Interviewer: What surface does this nanobody cover on its target, a GFA family protein from Pseudomonadota?

The target sequence is MEQAMNAIEGGCACGAVRYRSNSAPVFSLHCHCRQCQRISGTGHASLFGLPAASVVMTGDLKLHQLIADSGNRVSAGFCPQCGNPVMKRSSGHPDLLFLHAATLDDPAQFKADRVVWSASRPPWDHIDPDLPCD

The starting nanobody is QVQLQESGGGLVQAGGSLRLSCAASGSSIKIYPLGWYRQAPGKLRELVAAINVDGETYYADSVKGRFTISRDNAKNTVYLQMNSLKAEDTAVYYCNAVSLGSKGDRDYWGQGTQVTVSS

Computed backbone of the complex, before any changes:
């Protein structure tokens, strides 16, 4: 079966941080956890994962470290020039780079497979009700 | 909950083949991205192959062209066909279903199956 050939490209709002990969996403999802809400500035984060080895990233990210309920260390990366959240890493998945879908050059490349932390969804945040959720 | 159990590991000569299976129970794997990881003694666990819910695949460079991941949602099973095996493929292989964002950010992992490639 042939692999997807379209490159995934994106970056922060000011252009100082850029990324590129030739890999298809390993996962794509909407997350309603409170941390994702605060980081994204709306009722969820839309995230996709790429194998970290497949990603070429340029520019400087600043990292904010935190501990998830699981005990995993999470590094949330943002552009220090414009503030845009770009990526995160989790110690539970050191092989994956999680990227915010809103940083894609072509946002239509993002297609969520499911919704997680759905019990935390605020009433004003409407997402496709047909997506599988937890 | 998804519970995962690997099988199909064993001792094999270099150049040989093995097919690993990972049977899931508890819930359907249909909505989960799936992967195979491996860990050799003294090394970090590494992603070997992944398959998303749409069937698109990823392979680590060290196995590309030799390994094939596939999923059978009807049988609730994920497979790793390993051909042209080399000594450096020796490791414990784990299957994984990517949960991400379930409470505690925990994925589902199998217990692992040993693959040993002899010269």
């Amino acid at each position: 079966m042939e692999q997807a050939m379209n490159a995934i490209e994106g970056g922060c709002a000011c252009g100082a941080v850029r990324y590129r990969s030739n890999s298809a996403p390993v996962f794509s999802l909407h997350c309603h956890c409170r941390q994702c809400q605060r980081i994204s500035g709306t009722g969820h984060a839309s995230l996709f994962g790429l194998p970290a080895a497949s990603v070429v990233m340029t520019g400087d990210l600043k990292l904010h470290q935190l501990i998830a309920d699981s005990g995993n260390r999470v590094s949330a990366g943002f552009c220090p020039q414009c503030g845009n959240p770009v990526m995160k890493r989790s110690s539970g998945h050191p092989d994956l780079l999680f990227l915010h879908a809103a940083t894609l050059d072509d946002p239509a490349q993002f297609k969520a497979d499911r919704v997680v932390w759905s019990a935390s969804r605020p009433p004003w945040d409407h997402i496709d009700p047909d997506l599988p959720c937890d | 909950q998804v519970q995962l159990q690997e099988s199909g590991g064993g001792l094999v000569q270099a150049g040989g083949s093995l097919r690993l299976s990972c049977a899931a129970s508890g819930s359907s794997i249909k909505i989960y991205p799936l992967g195979w990881y491996r860990q050799a003694p003294g090394k970090l666990r590494e992603l070997v192959a992944a398959i998303n819910v749409d069937g698109e695949t990823y392979y680590a460079d060290s196995v590309k062209g030799r390994f094939t991941i596939s999923r059978d949602n009807a049988k609730n099973t994920v497979y790793l066909q390993m051909n042209s095996l080399k000594a450096e493929d020796t490791a414990v292989y784990y299957c994984n279903a990517v949960s991400l964002g379930s409470k505690g950010d925990r994925d589902y992992w199998g217990q692992g199956t040993q693959v040993t490639v002899s010269s």

Designer: It covers a hydrophobic patch around the target's Val26 and Phe27, bordered by His93, Asp95, Asp113, Arg114 and the C-terminal tail. Numbering is sequential along each chain, with no antibody scheme. All structures and binding effects here are predictions, not measurements.

Interviewer: The first design is Tyr32Asn + Tyr59Pro. What happens?

Designer: Tyr32 in CDR1 grazes the target's Arg114, while Tyr59 in CDR2 has no lasting contact. Computed binding goes down sharply, and no reliable pose emerges. Proline may distort the backbone, but the pair doesn't separate the two effects.

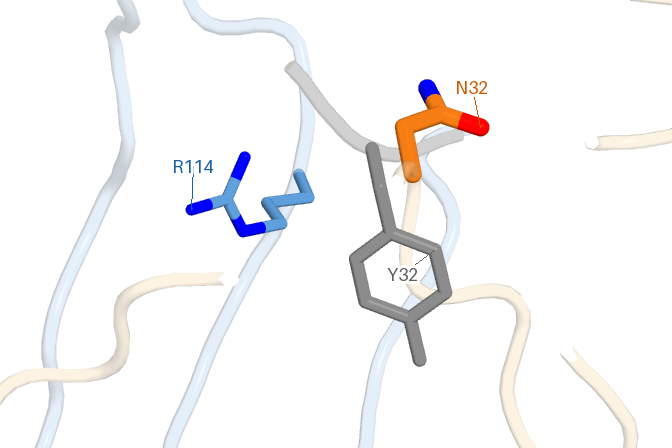
Tyr32Asn beside the target's Arg114, with the old side chain gray, the new one orange and target residues blue. Each close-up shows one of several predicted models, with close polar atoms joined by dashes; the text goes by what most predictions agree on, which may be fewer bonds.

Interviewer: What about Gly104Asn, in CDR3?

Designer: Gly104 only brushes the target's Ser70. The modelled interface deteriorates badly, leaving no dependable pose. So faint a contact can't explain that; the loop may need a backbone shape that glycine adopts more easily.

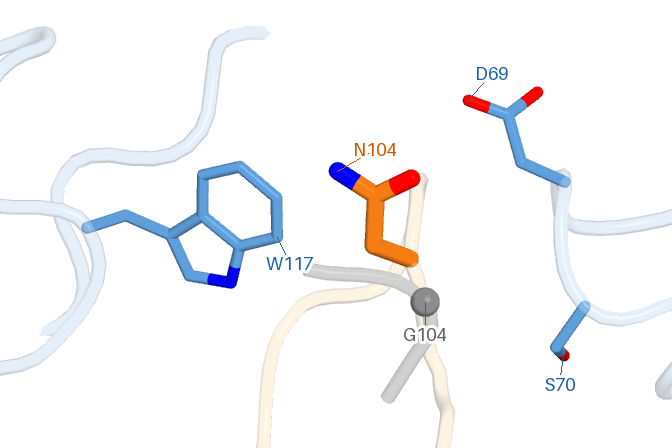
Gly104Asn with the target's Asp69, Ser70 and Trp117.

Interviewer: And Thr57Glu + Leu100Phe?

Designer: Thr57 in CDR2 has no persistent contact, whereas Leu100 in CDR3 rests against the target's Phe27, Leu29, His93 and Phe98. Computed binding goes down steeply, and the nanobody's placement becomes uncertain. I suspect the disturbed packing at position 100, though both mutations arrive together.

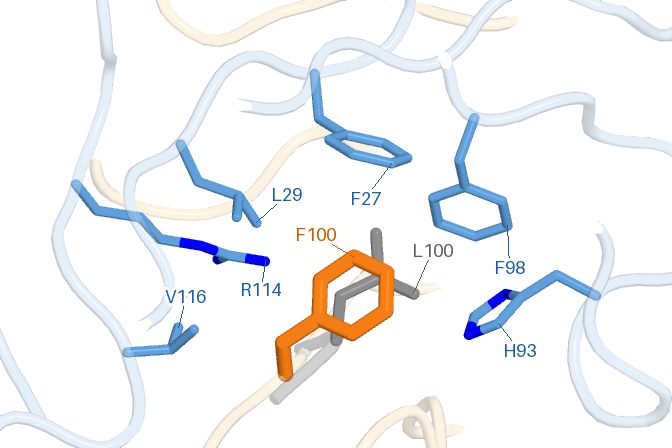
Leu100Phe among the target's Phe27, Leu29, His93 and Phe98.

Interviewer: How does Asp54Asn fare?

Designer: Asp54 in CDR2 sits near the target's Asp113, two negative charges together. The modelled interface improves, and this becomes the working design. Asn54 hardly touches Asp113, and the framework's Tyr37 loses its hydrogen bond to the target's Asp95. The gain probably comes from relieving repulsion with a neutral side chain of similar size.

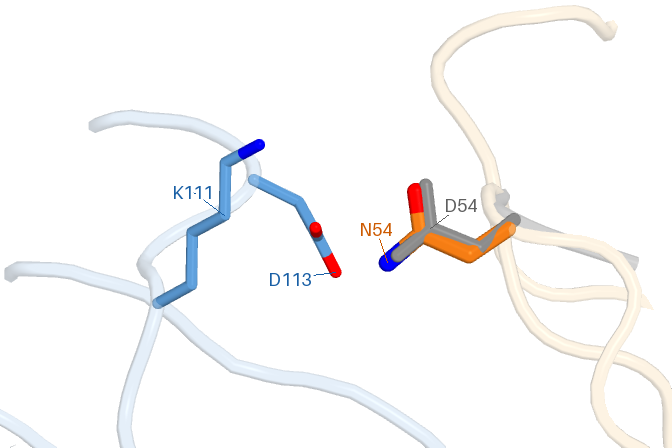
Asp54Asn near the target's Lys111 and Asp113.

Interviewer: What does Ser102Arg do on that background?

Designer: Ser102 in CDR3 lies against the target's Trp117 and makes a backbone hydrogen bond to its Asp134. Computed binding goes down a long way. Arg102 leans on Asp134 without forming a salt bridge, and both earlier contacts are gone, which may be the cost.

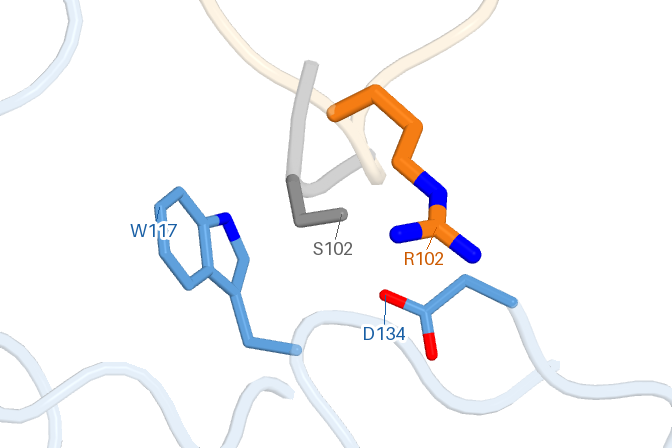
Ser102Arg with the target's Trp117 and Asp134.

Interviewer: What comes of Pro33Gln?

Designer: Pro33 in CDR1 sits on the target's Val26 and Phe27. The modelled interface deteriorates severely, with no credible pose. A compact, rigid, nonpolar ring probably suits that patch better than a flexible polar chain.

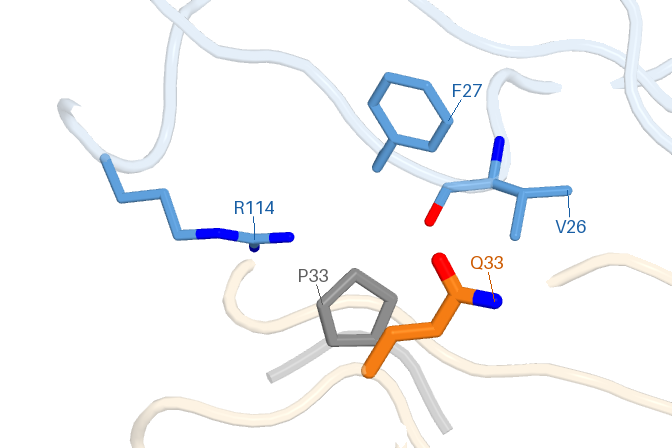
Pro33Gln by the target's Val26, Phe27 and Arg114.

Interviewer: And Pro33Glu + Asn52Ile?

Designer: Along with that proline, this replaces CDR2's Asn52, which touches the target's Val26 and hydrogen-bonds to the backbone of its Pro25. Computed binding goes down heavily, again without a trustworthy pose. Glutamate would put a charge against hydrophobic residues, and isoleucine's side chain can't hydrogen-bond. Either could be responsible.

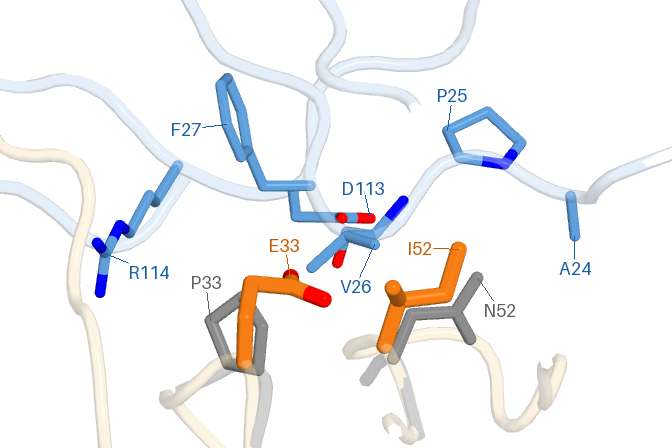
Pro33Glu + Asn52Ile laid onto the earlier pose, near the target's Pro25, Val26 and Phe27.

Interviewer: Where does Val98Leu + Lys103Asp lead?

Designer: Both are in CDR3. Val98 makes a backbone hydrogen bond to the target's Arg114, and Lys103 has no stable contact. Computed binding goes up, so both mutations join the working design. Leu98 keeps that bond and reaches the target's His93, while Asp103 bonds through the backbone to the target's Ser90. The binder's Tyr37 regains its bond to Asp95, though its Ser102 leaves Trp117. Longer hydrophobic reach and a better-seated loop may both contribute.

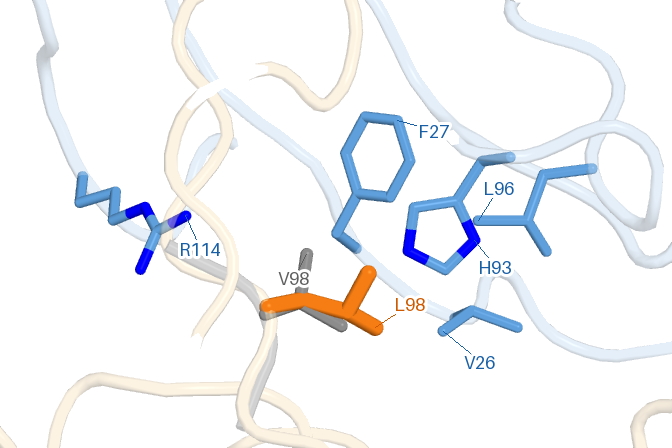
Val98Leu among the target's Phe27, His93, Leu96 and Arg114.

Interviewer: What happens with Asp103Tyr?

Designer: Asp103 has that backbone bond to the target's Ser90. The modelled interface deteriorates greatly. Tyr103 actually touches many target residues, including Gln35, Cys36, Ile39, Val74 and Lys88, and hydrogen-bonds to the target's His100. But the pose shifts, and the binder's Asn52 comes off Val26. The ring seems to win its contacts at the expense of the overall fit.

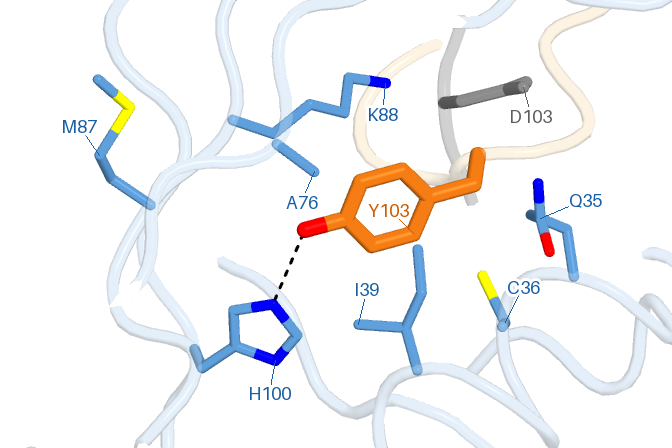
Asp103Tyr, with the old binder laid onto the new pose, near the target's Gln35, Cys36, Ile39, Lys88 and His100.

Interviewer: How about Asp107Ile?

Designer: Asp107 in CDR3 hydrogen-bonds to the target's His93. Computed binding goes down. Ile107 still touches the histidine but can't make that bond, and the nanobody shifts. Its Asn54 and Tyr58 gain contacts, while its Ile31, Pro33 and Tyr37 lose theirs with the target's Pro132, Phe27 and Asp95. The aspartate probably helps hold the orientation.

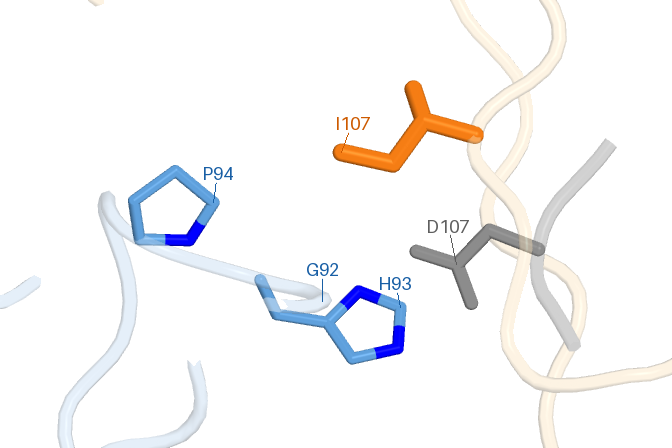
Asp107Ile beside the target's Gly92, His93 and Pro94.

Interviewer: And Ser99Glu + Ser102Trp, both in CDR3?

Designer: Ser99 skims the target's Arg114. Ser102 now touches the target's Cys31 and makes a backbone bond to its Lys88. Computed binding stays about level, so neither mutation is kept. Glu99 forms a salt bridge with Arg114, and Trp102 keeps the backbone bond while contacting the target's Cys33, Gln35, Cys36, Ile39 and Val74. The contacts don't explain why this brings no gain.

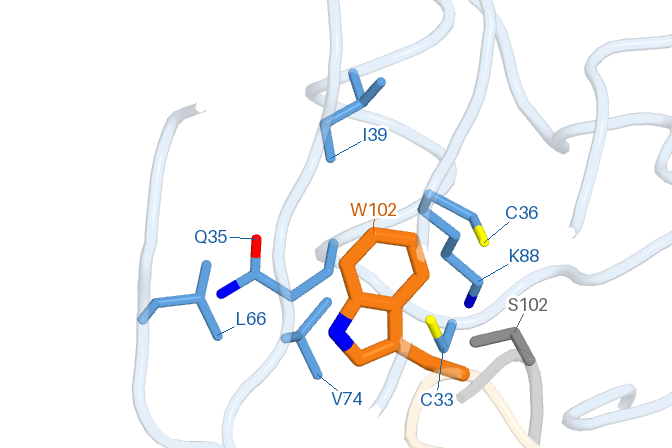
Ser102Trp among the target's Cys33, Gln35, Cys36, Ile39, Val74 and Lys88.

Interviewer: What about Ser99Gly + Leu100Trp?

Designer: Ser99 has only that light contact, and Leu100 lies against the target's Phe27, Leu29 and Phe98. The modelled interface improves, and the working design takes both. Gly99 makes a backbone hydrogen bond to the target's Arg114. Trp100 occupies a different site from the leucine, against Arg114 and the target's tail at Pro132, Cys133 and Asp134. The binder's Asp103 also gains a bond to the target's Asn72. Glycine may let the loop turn so the broad ring reaches the tail, an option the phenylalanine design may have lacked, but neither mutation is isolated.

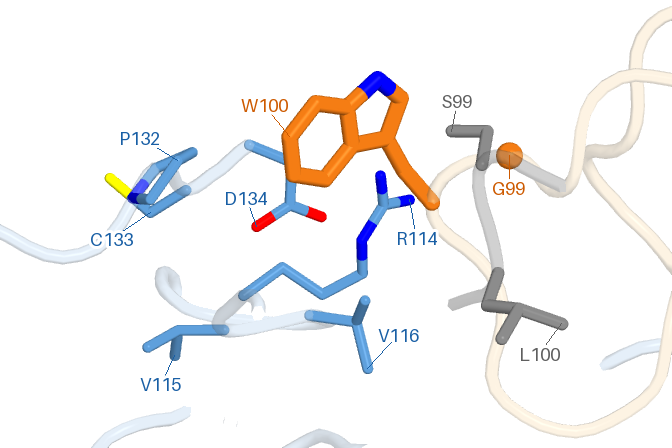
Ser99Gly + Leu100Trp, with the old binder laid onto the new pose, by the target's Arg114, Pro132, Cys133 and Asp134.

Interviewer: What is the effect of Asp103Glu?

Designer: Asp103 now hydrogen-bonds to the target's Ser70 and Asn72, with backbone bonds to Asn72 and Ser90. The modelled interface is about as good as before, and aspartate stays. Glu103 rests on the target's Val74 and Ser90 instead, while the binder's Gly104 and Asp105 pick up bonds to His93 and Asn72. Those may offset the lost bonds and a little lost packing.

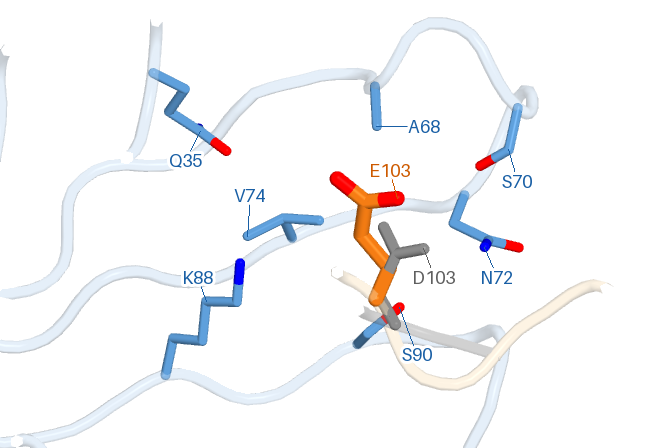
Asp103Glu near the target's Ser70, Asn72, Val74 and Ser90.

Interviewer: How does Asp105Trp + Arg106Ile turn out?

Designer: In CDR3, Asp105 touches the target's Ser70, and Arg106 forms a salt bridge with its Asp134. Computed binding goes down. Trp105 settles against the target's Phe27, Lys88 and Phe98, but Ile106 finds no regular partner. The pose moves, and the binder's Leu98 loses its backbone bond to Arg114. The missing salt bridge, the intruding ring or both could be the cause.

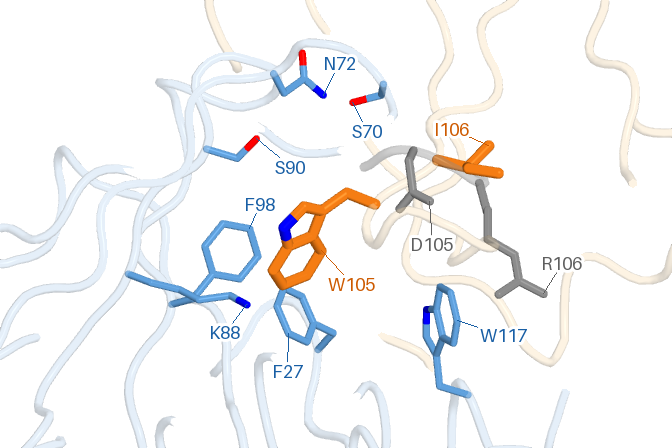
Asp105Trp + Arg106Ile with the target's Phe27, Ser70, Lys88 and Phe98.

Interviewer: And Gly104Asn + Asp105Ser?

Designer: Gly104 now brushes the target's Gly92 and His93, and Asp105 rests on its Ser70. The modelled interface deteriorates. Asn104 makes no lasting contact, Ser105 scarcely reaches the target's Asn72, and the binder's Asp103 loses a hydrogen bond to that residue. This fits the earlier hint that the loop prefers glycine at 104, although the serine may contribute.

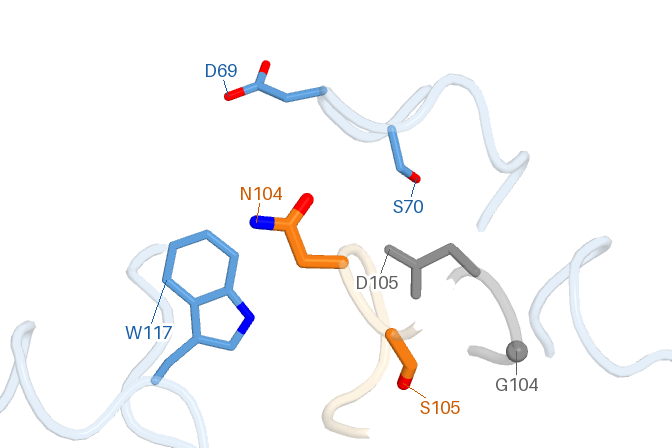
Gly104Asn + Asp105Ser, with the old binder laid onto the new pose, near the target's Asp69, Ser70 and Trp117.

Interviewer: What does Thr57Glu do alone?

Designer: Thr57 still has no steady partner. Computed binding is essentially unchanged, and threonine stays. Glu57 doesn't engage the target either. That points toward Leu100Phe as the trouble in their earlier pairing, though the background differs.

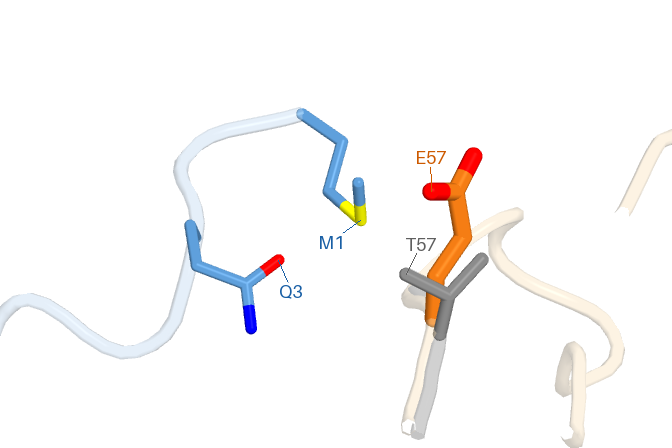
Thr57Glu with the target's Met1 and Gln3.

Interviewer: What of Ile31Ala + Tyr32Asn?

Designer: Ile31 in CDR1 touches the target's Pro132 and makes a backbone bond to its Arg114, which Tyr32 grazes. The modelled interface holds roughly steady, and the pair isn't adopted. Ala31 gives up Pro132 but keeps the bond, and Asn32 still grazes Arg114. Backbone seems to matter more than side chains here, making Tyr59Pro the likelier culprit in the first design.

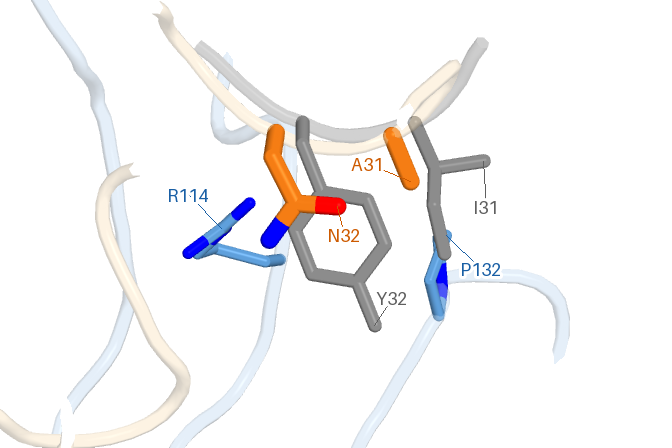
Ile31Ala + Tyr32Asn beside the target's Arg114 and Pro132.

Interviewer: And Ala50Tyr + Asp105Asn?

Designer: Ala50 in CDR2 contacts the target's Val26, and Asp105 its Ser70. Computed binding shows no real change, so the working design stands. Tyr50 and Asn105 keep the same partners, suggesting room for a ring at 50 and little need for charge at 105.

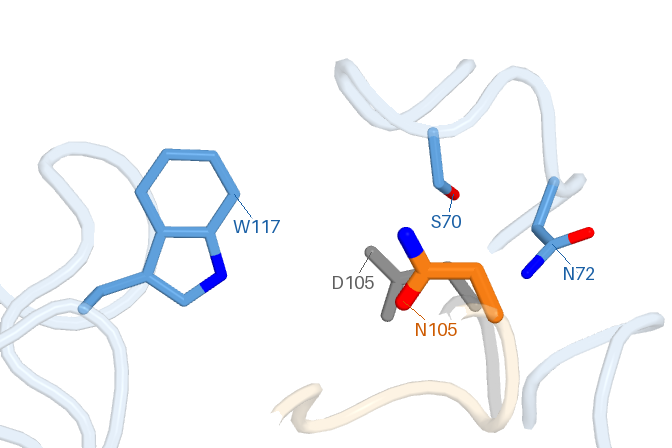
Asp105Asn near the target's Ser70, Asn72 and Trp117.

Interviewer: Which design is best overall?

Designer: The one carrying Asp54Asn + Val98Leu + Ser99Gly + Leu100Trp + Lys103Asp. Its computed binding is far above the starting nanobody's, though confidence in the modelled interface is only moderate.

Its sequence is QVQLQESGGGLVQAGGSLRLSCAASGSSIKIYPLGWYRQAPGKLRELVAAINVNGETYYADSVKGRFTISRDNAKNTVYLQMNSLKAEDTAVYYCNALGWGSDGDRDYWGQGTQVTVSS

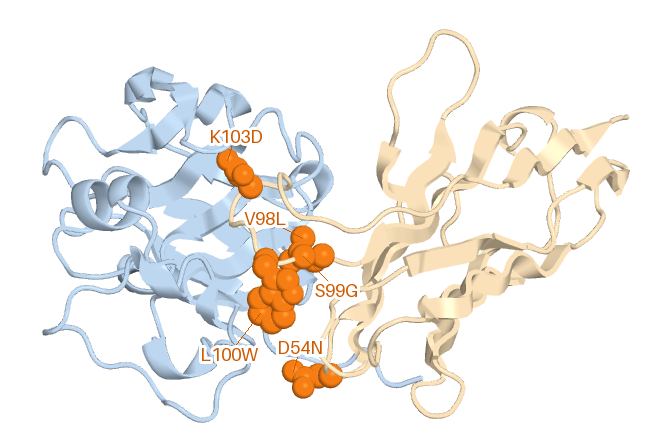
The whole final complex, with the target pale blue, the binder pale orange and side chains that differ from the start as orange spheres.

Interviewer: So what does this target want from a binder?

Designer: The predictions favor compact nonpolar cover for its Val26 and Phe27, supplied by the binder's Pro33 and Leu98, with Asn52 bonding to the target backbone alongside. The target's Arg114 takes backbone hydrogen bonds from binder positions 31, 98 and 99, and its tail suits Trp100, paired with Gly99, and a salt bridge from Arg106. Around the edge, the favored binder has a neutral residue at 54 facing Asp113, an acidic one at 103 near Ser70, Asn72 and Ser90, Asp107 bonding to His93, and Tyr37 bonding to Asp95.

The predictions argue against long polar side chains at binder position 33, asparagine in place of Gly104, arginine at 102, tyrosine at 103 and isoleucine at 107. Designs carrying proline at 59, or phenylalanine at 100 beside Ser99, also fare poorly. Extra contacts from a large ring are no guarantee of better predicted binding, especially when they come with a shifted pose and lost contacts elsewhere.